The binder covered a varied stretch of pyridoxine/pyridoxamine 5'-phosphate oxidase from Crocinitomicaceae: an aromatic patch on one helix, neighbouring strands bearing tyrosine and lysine, and a polar rim beyond them.

Target sequence: MGIDFISKIKNEHKDFDKGELGDNVPSNPFDLFKEWYEHAFKSEQPEANALHLTTVNKEGKPSSRILYLKDITEEGFIFYTNYNSQKGREIAETGVVAGLLFWHGLERQIRFEGTCEKADAAISDAYFNSRPRGSKIGAWASHQSEELDSRQTLEDRTAEYEAKFPNEVPRPEHWGGYLIKPERFEFWQGRASRLHDRICYKKDASHNWEVFRKNP

Starting binder, 66 residues: NDGLTIEEIRERFYAFRRESLRRMRAIEDSGDGSAAAQAEYARLYATLYKAQLDYVDALDEENERQ

Modelled complex:
């Protein structure tokens, strides 16, 4: 497993302090993201990797759904889907996304905005090959975002592909990874007294991260 | 997955998660910084992370059926 946030056993995360913008925060927002995510992952927060992803079509109309982050890299976030789904078609059309993670029990929210493109085929192959067989067959049998005429039709397709692929199951052309490349972040920490922080990051013209704070 | 309902998959995942977190917490609370303790913690973390990926893949597949 090549997940960067499995880096240290003890407290390498930074405590987040209230103060002036920039105090005690990493210069790289992916480091803060990994710190907050690791905390959520180890907490009682269920499904810490759940992401509300918004895509936009060529007419400027948004659509949204919940999906799950599968990897956090130095360049961005990775998820996998059917390329022919609504989200896949919209990413192909406009290449822009917004995302939101909310951990209610921690009173934490992360927002980001940026671009999205297909991940390298090798990345998609590697993840597909790591999945349980039932999931691999399901990728062939299911048509995400299309109306399913009956559950029995899906069961018939599943049986068909089980028979077609008695051993290895190859990755279908319509299934693969996307790389989200954030250009802006907002990290929000709620407080009981309404004294909360919003730590923001934005890429500048030189592609470096600028840190600033927004009022509550 | 192999004949399990989504509820059974969820129950198995959350049981595994509870035990994994309990063991990880015990290592943290012990203050044991030995190489063996560090290796076991990393193994628990990695194994739990993979189990979560498998679980959410199952959720994605179930949502596609709806």
């Amino acid at each position: 497993m090549g997940i960067d946030f499995i880096s240290k056993i003890k407290n390498e995360h930074k405590d987040f302090d209230k103060g002036e913008l920039g105090d005690n925060v990493p210069s790289n927002p992916f480091d803060l993201f990994k710190e907050w995510y690791e905390h959520a992952f180890k907490s009682e927060q269920p499904e810490a990797n759940a992401l509300h992803l918004t895509t936009v079509n060529k007419e400027g109309k948004p659509s949204s759904r919940i999906l799950y982050l599968k990897d956090i890299t130095e360049e961005g976030f990775i998820f996998y889907t059917n390329y022919n789904s609504q989200k896949g078609r919209e990413i192909a059309e406009t290449g822009v996304v917004a995302g939101l993670l909310f951990w209610h029990g921690l009173e934490r929210q992360i927002r980001f905005e940026g671009t999205c493109e297909k991940a390298d085929a090798a990345i998609s192959d590697a993840y597909f090959n790591s999945r349980p067989r039932g999931s691999k067959i399901g990728a062939w049998a299911s048509h995400q975002s299309e109306e399913l005429d009956s559950r029995q039709t899906l069961e018939d397709r599943t049986a068909e592909y089980e028979a077609k692929f008695p051993n290895e199951v190859p990755r279908p052309e319509h299934w693969g990874g996307y790389l989200i490349k954030p250009e802006r972040f907002e990290f929000w920490q709620g407080r009981a007294s309404r004294l909360h922080d919003r730590i923001c990051y934005k890429k500048d013209a030189s592609h470096n991260w600028e840190v600033f704070r927004k009022n509550p | 997955n192999d004949g399990l309902t989504i509820e059974e998959i969820r129950e198995r995942f959350y049981a595994f998660r509870r035990e994994s977190l309990r063991r990880m917490r015990a290592i943290e609370d012990s203050g044991d910084g030995s190489a063996a303790a560090q290796a076991e913690y990393a193994r628990l973390y990695a194994t739990l992370y993979k189990a979560q990926l498998d679980y959410v893949d199952a959720l994605d597949e179930e949502n596609e059926r709806q």

All structures and binding effects here came from computation, with nothing measured. The binder's second helix made most of the contacts, running from the target's F41 across Y68 and K70 to Q144, while its first helix reached the target around K42. Each mutant was compared with its parent, the best design up to that point.

## Mutant 1: K50→R

K50→R, in the binder's second helix, left predicted binding as it was. Lysine and arginine both only grazed the target's S130, so exchanging one long, positive side chain for another offered little.

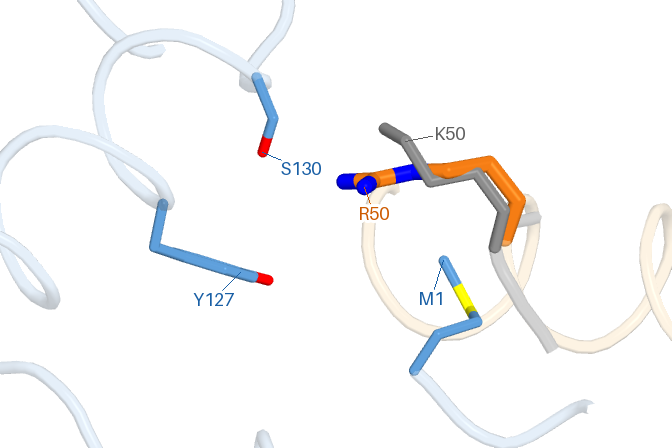
K50→R near the target's Y127 and S130, with the old side chain gray, the new one orange and target residues blue. These views use one predicted model apiece and draw its polar contacts as dashes; some don't hold up in repeat predictions, and the text doesn't count them.

## Mutant 2: Y49→F

Y49→F put the binder on par with the parent in modelled binding. Removing the hydroxyl cost a hydrogen bond to the backbone of the target's K70, but the ring still rested against the target's F41. That bond seemed dispensable.

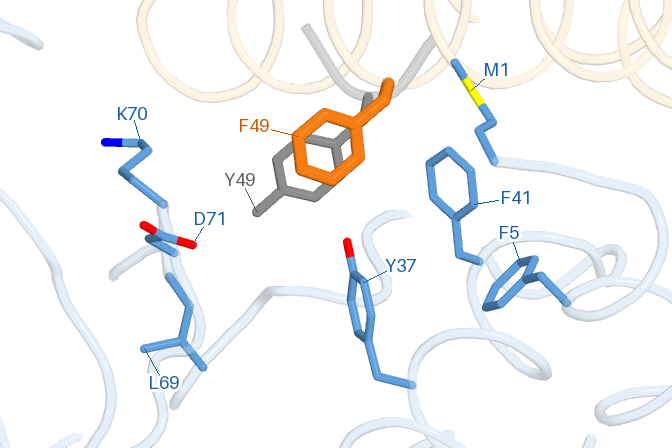
Y49→F beside the target's Y37, F41 and K70.

## Mutant 3: L59→V

With L59→V, predicted binding held steady. Leucine had leaned on the target's Y68, which the shorter valine hardly reached, suggesting that this contact contributed little.

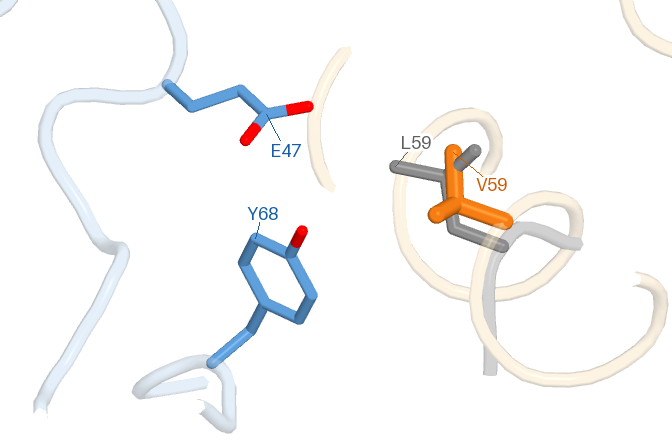
L59→V near the target's E47 and Y68.

## Mutant 4: L53→W

L53→W made the binder a weaker prospect in the calculations. Leucine had nestled against the target's K70, whereas the tryptophan mutant could not be placed reliably on the target. The large indole may have been too much for that space.

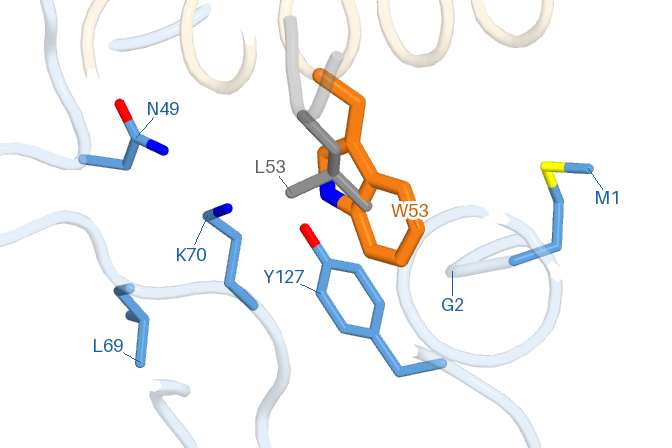
L53→W among the target's L69, K70 and Y127.

## Mutant 5: A46→L

A46→L against the parent was a predicted tie. Neither side chain at this second-helix position kept steady contact with the target, so the added hydrophobic bulk apparently went unused.

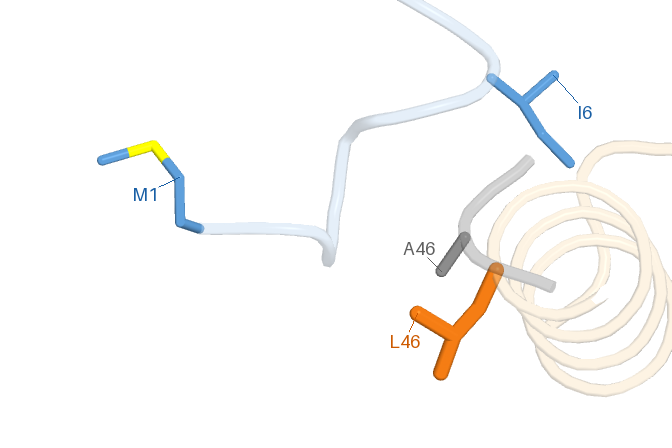
A46→L with the target's M1 and I6.

## Mutant 6: D60→E

D60→E, in the second helix, strengthened predicted binding, and this mutant became the parent. Both acids lay against the target's Y68 and formed a salt bridge with its K70. Elsewhere, the binder's Y14 gained a hydrogen bond to the target's E47, and the binder's L59 slipped off Y68. Glutamate's extra methylene may have eased the salt bridge's geometry, and glutamate generally suits helices better, but the contacts alone did not explain the gain.

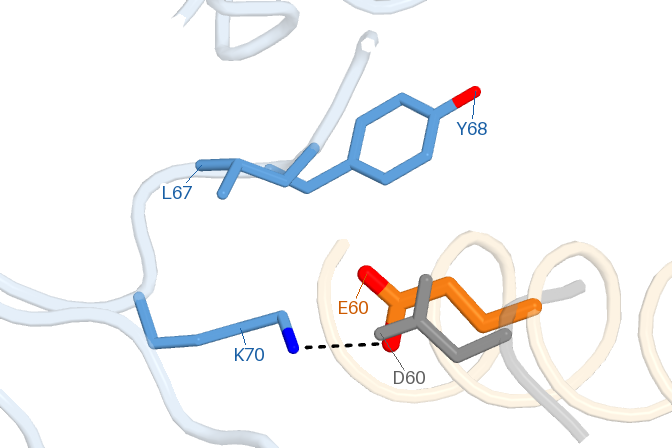
D60→E beside the target's Y68 and K70.

## Mutant 7: G33→K

G33→K left the binder level with the parent in expected binding. This loop position had no lasting target contact with either residue. The binder's Y14 and Y55 lost contacts with the target's E47, at no evident cost.

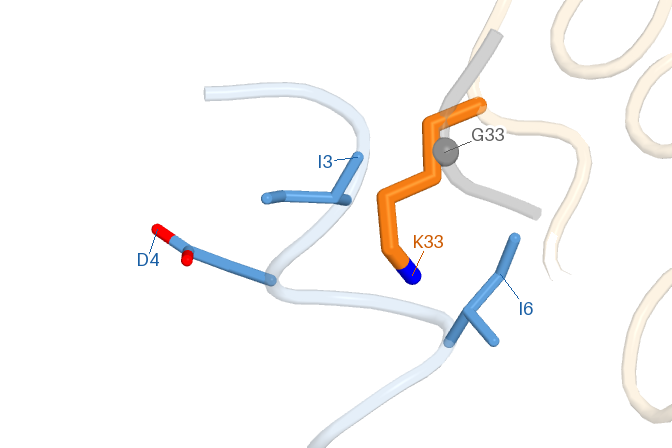
G33→K with the target's I3, D4 and I6.

## Mutant 8: L48→V, Y55→F, E64→Q

When L48→V, Y55→F and E64→Q were applied together, modelled binding stayed about the same. Valine still touched the target's F41, and phenylalanine stayed against its E47 without tyrosine's hydrogen bond. Glutamine hydrogen-bonded to the target's S142 instead of Q144. These conservative second-helix changes were tolerated as a set.

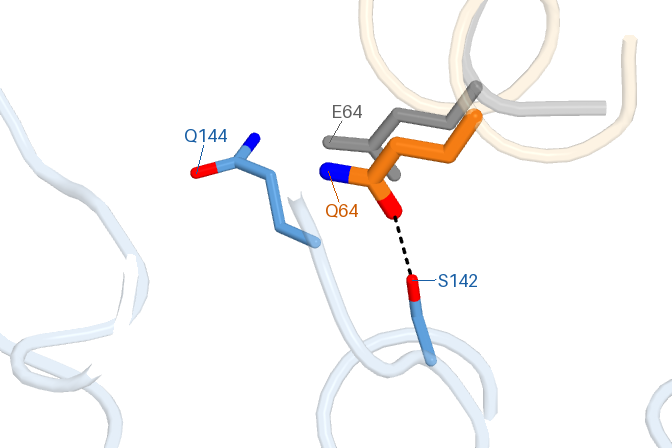
E64→Q near the target's S142 and Q144.

## Mutant 9: R10→E, L21→N, E60→K

R10→E, L21→N and E60→K together left the binder far less potent in prediction, with no trustworthy bound structure. In the parent's first helix, R10 had brushed the target's E47 and L21 had lain along its K42. The binder's E60 had paired with the target's K70, so lysine there would set two positive charges side by side. Repulsion was a plausible cause, though the three mutations could not be separated.

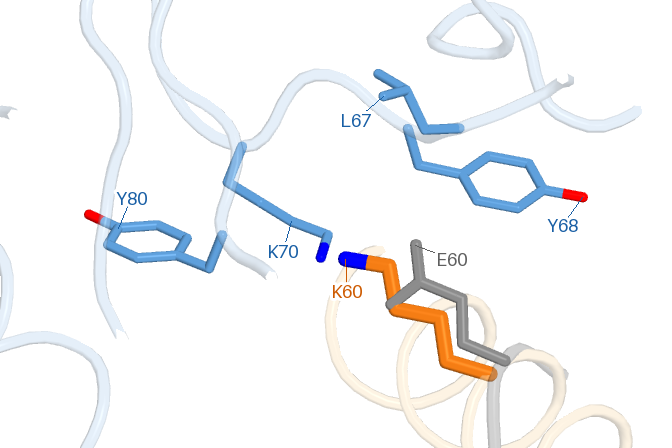
E60→K, overlaid on the parent's pose, near the target's Y68, K70 and Y80.

## Mutant 10: G31→A, Y45→L, R65→I

For G31→A, Y45→L and R65→I, the predicted advantage went to the parent. Alanine in the binder's loop lost glycine's faint touch on the target's K10. Leucine kept tyrosine's contact with the target's F41 and added I6 and K10, while isoleucine settled on the target's L154 where arginine had skimmed R151. The added hydrophobic contacts did not translate into a gain, and no single culprit emerged.

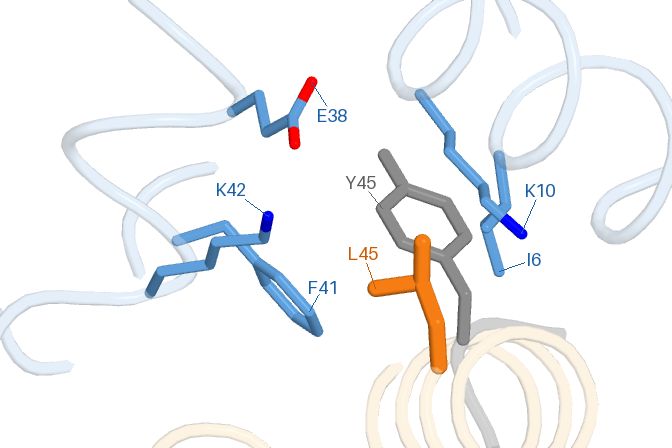
Y45→L among the target's I6, K10 and F41.

## Mutant 11: R17→L

R17→L, in the first helix, weakened predicted binding. Arginine had hydrogen-bonded to the backbone of the target's S43 and Q45. Leucine sat against E44 and P46 in the same target loop but had no side-chain donors for its carbonyls. New contacts nearby apparently could not make up for the loss.

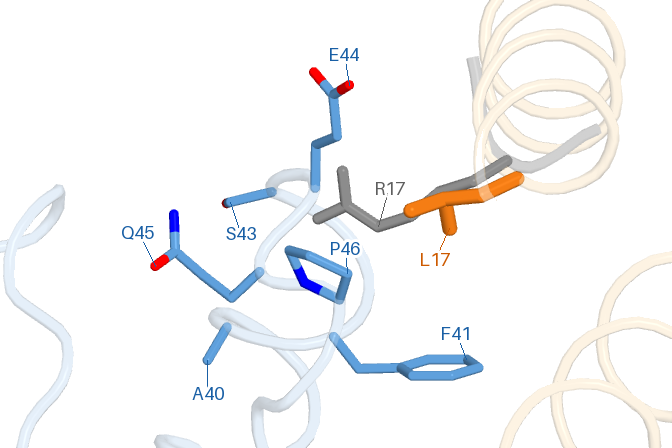
R17→L beside the target's S43, E44, Q45 and P46.

## Mutant 12: Y49→F, E60→R, E64→R

Y49→F, E60→R and E64→R together put the binder far below the parent in computed binding, and no convincing complex emerged. Y49→F had been harmless alone in the starting design, which pointed toward the arginines. One replaced the acid paired with the target's K70, and the other replaced a hydrogen-bond partner of its Q144. As in mutant 9, a positive charge at binder position 60 was suspect but was not tested alone.

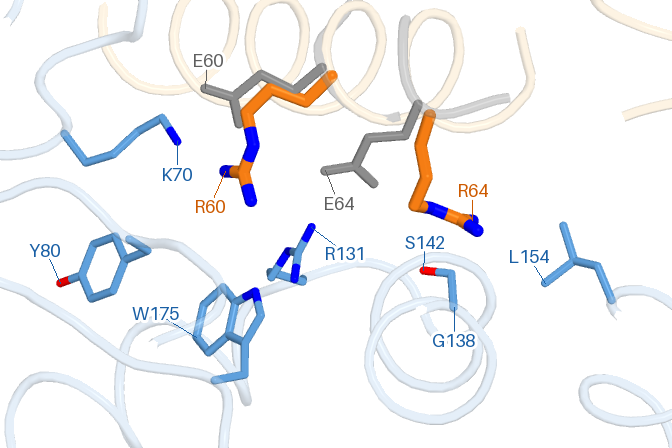
E60→R and E64→R, overlaid on the parent's pose, near the target's K70, R131 and S142.

## Mutant 13: L53→Q

With L53→Q, the predicted hold on the target weakened. Glutamine traded leucine's packing against the target's K70 for a hydrogen bond to that residue's backbone and contact with the target's Y127. Shielding an amide from water has a cost that one bond may not repay. Taken with the tryptophan result, this suggested a preference for a medium-sized hydrophobic side chain.

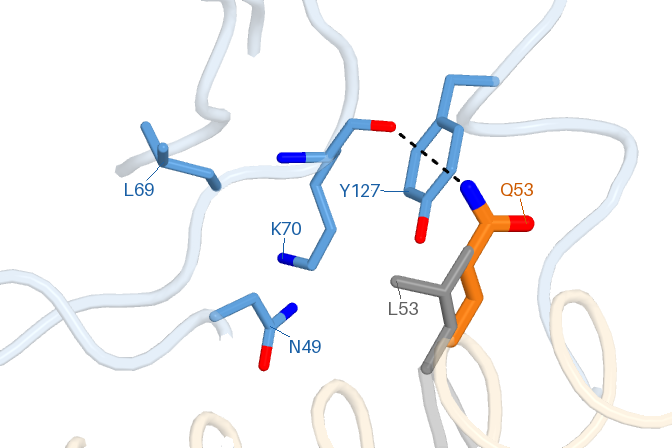
L53→Q between the target's K70 and Y127.

## Mutant 14: V56→Y

V56→Y made the binder more potent in prediction and was carried forward. Valine, midway along the second helix, had touched the target's Y68 and K70. Tyrosine gave up K70 but kept Y68, reached the target's E47 and N49, and hydrogen-bonded to the backbone of its A48. The ring seemed to fill available space while delivering a hydroxyl to a polar partner.

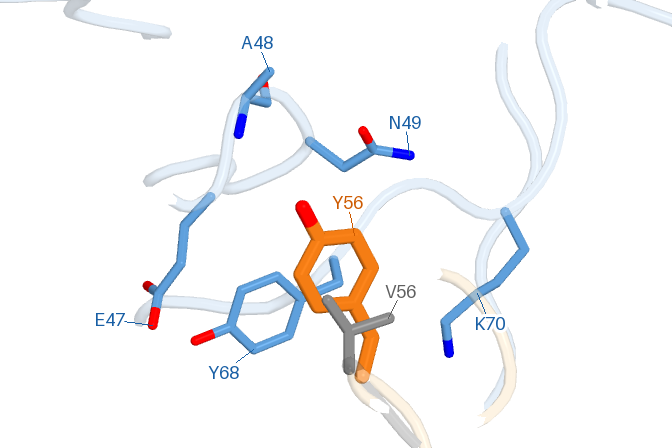
V56→Y among the target's E47, A48, N49 and Y68.

## Mutant 15: Y56→W

Y56→W lost to the parent by a wide margin in predicted binding. Tryptophan still lay against the target's N49 and Y68, and hydrogen-bonded to N49, but lost the contact with E47 and the bond to A48. The binder's Q52 also lost its bond to the target's N49, and the binder's Y49 came off the target's Y37. The site appeared to suit tyrosine's particular shape and hydroxyl, with the broader ring unsettling its neighbours.

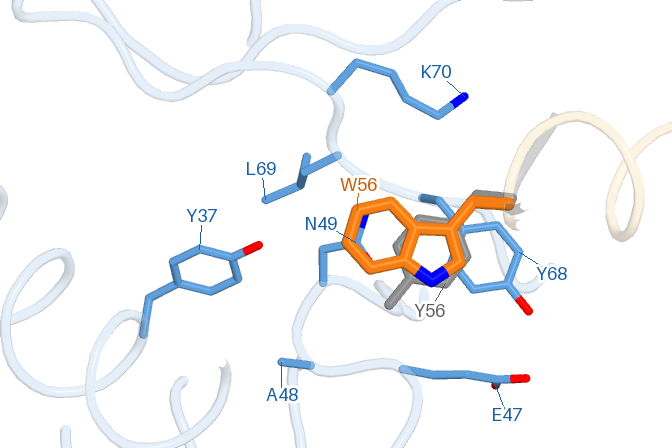
Y56→W among the target's A48, N49 and Y68.

## Mutant 16: Y45→R, Y49→W, D54→N

Y45→R, Y49→W and D54→N, all in the second helix, strengthened predicted binding and were kept. Arginine preserved tyrosine's packing on the target's F41 and turned its contact with E38 into a salt bridge. Tryptophan stayed on the target's Y37 while giving up F41 and the bond to the K70 backbone. Asparagine drew back from the target's P132, and the binder's K50 gained a hydrogen bond to the target's S130. The salt bridge was an appealing explanation, but the gain belonged to all three together.

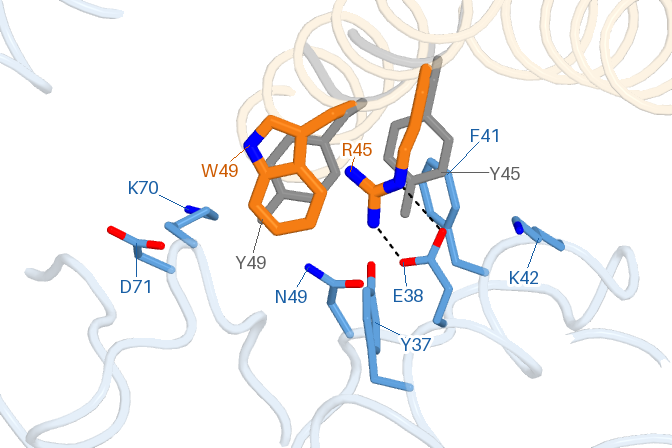
Y45→R and Y49→W near the target's Y37, E38 and F41.

## What the predictions favored

Mutant 16 was the best design overall, combining Y45→R, Y49→W, D54→N, V56→Y and D60→E. Its predicted binding was far better than the starting design's, and its interface was modelled with confidence.

Final binder: NDGLTIEEIRERFYAFRRESLRRMRAIEDSGDGSAAAQAEYARLRATLWKAQLNYYDALEEENERQ

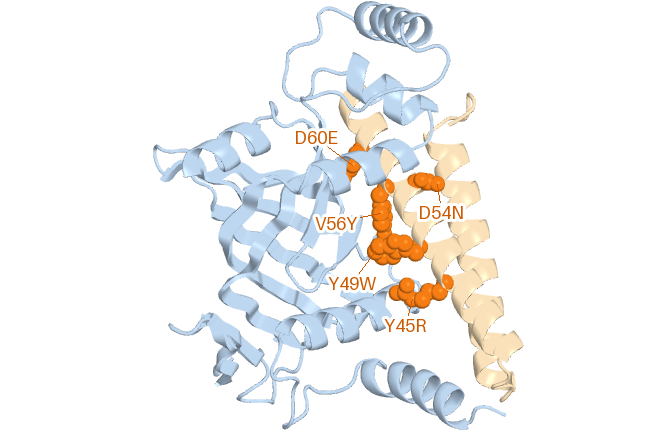
The final complex, with the target pale blue, the binder pale orange and side chains changed from the start as orange spheres.

The predictions favored a helix carrying leucine at position 53 against the target's K70, tyrosine at 56 reaching the target's A48 backbone, and glutamate at 60 pairing with K70. The binder's D57, never varied, also formed salt bridges with the target's K70 and R131. Around the target's Y37, E38 and F41, the best model used binder residues R45, L48, W49 and Q52, though none was shown to be essential. From the first helix, arginine at 17 supplied hydrogen bonds to the target's backbone.

Binder positions 33, 46, 50 and 59 tolerated the substitutions tried. The predictions argued against tryptophan at 53 or 56, glutamine at 53, leucine at 17 and, with less certainty, a positive charge at 60 facing the target's K70.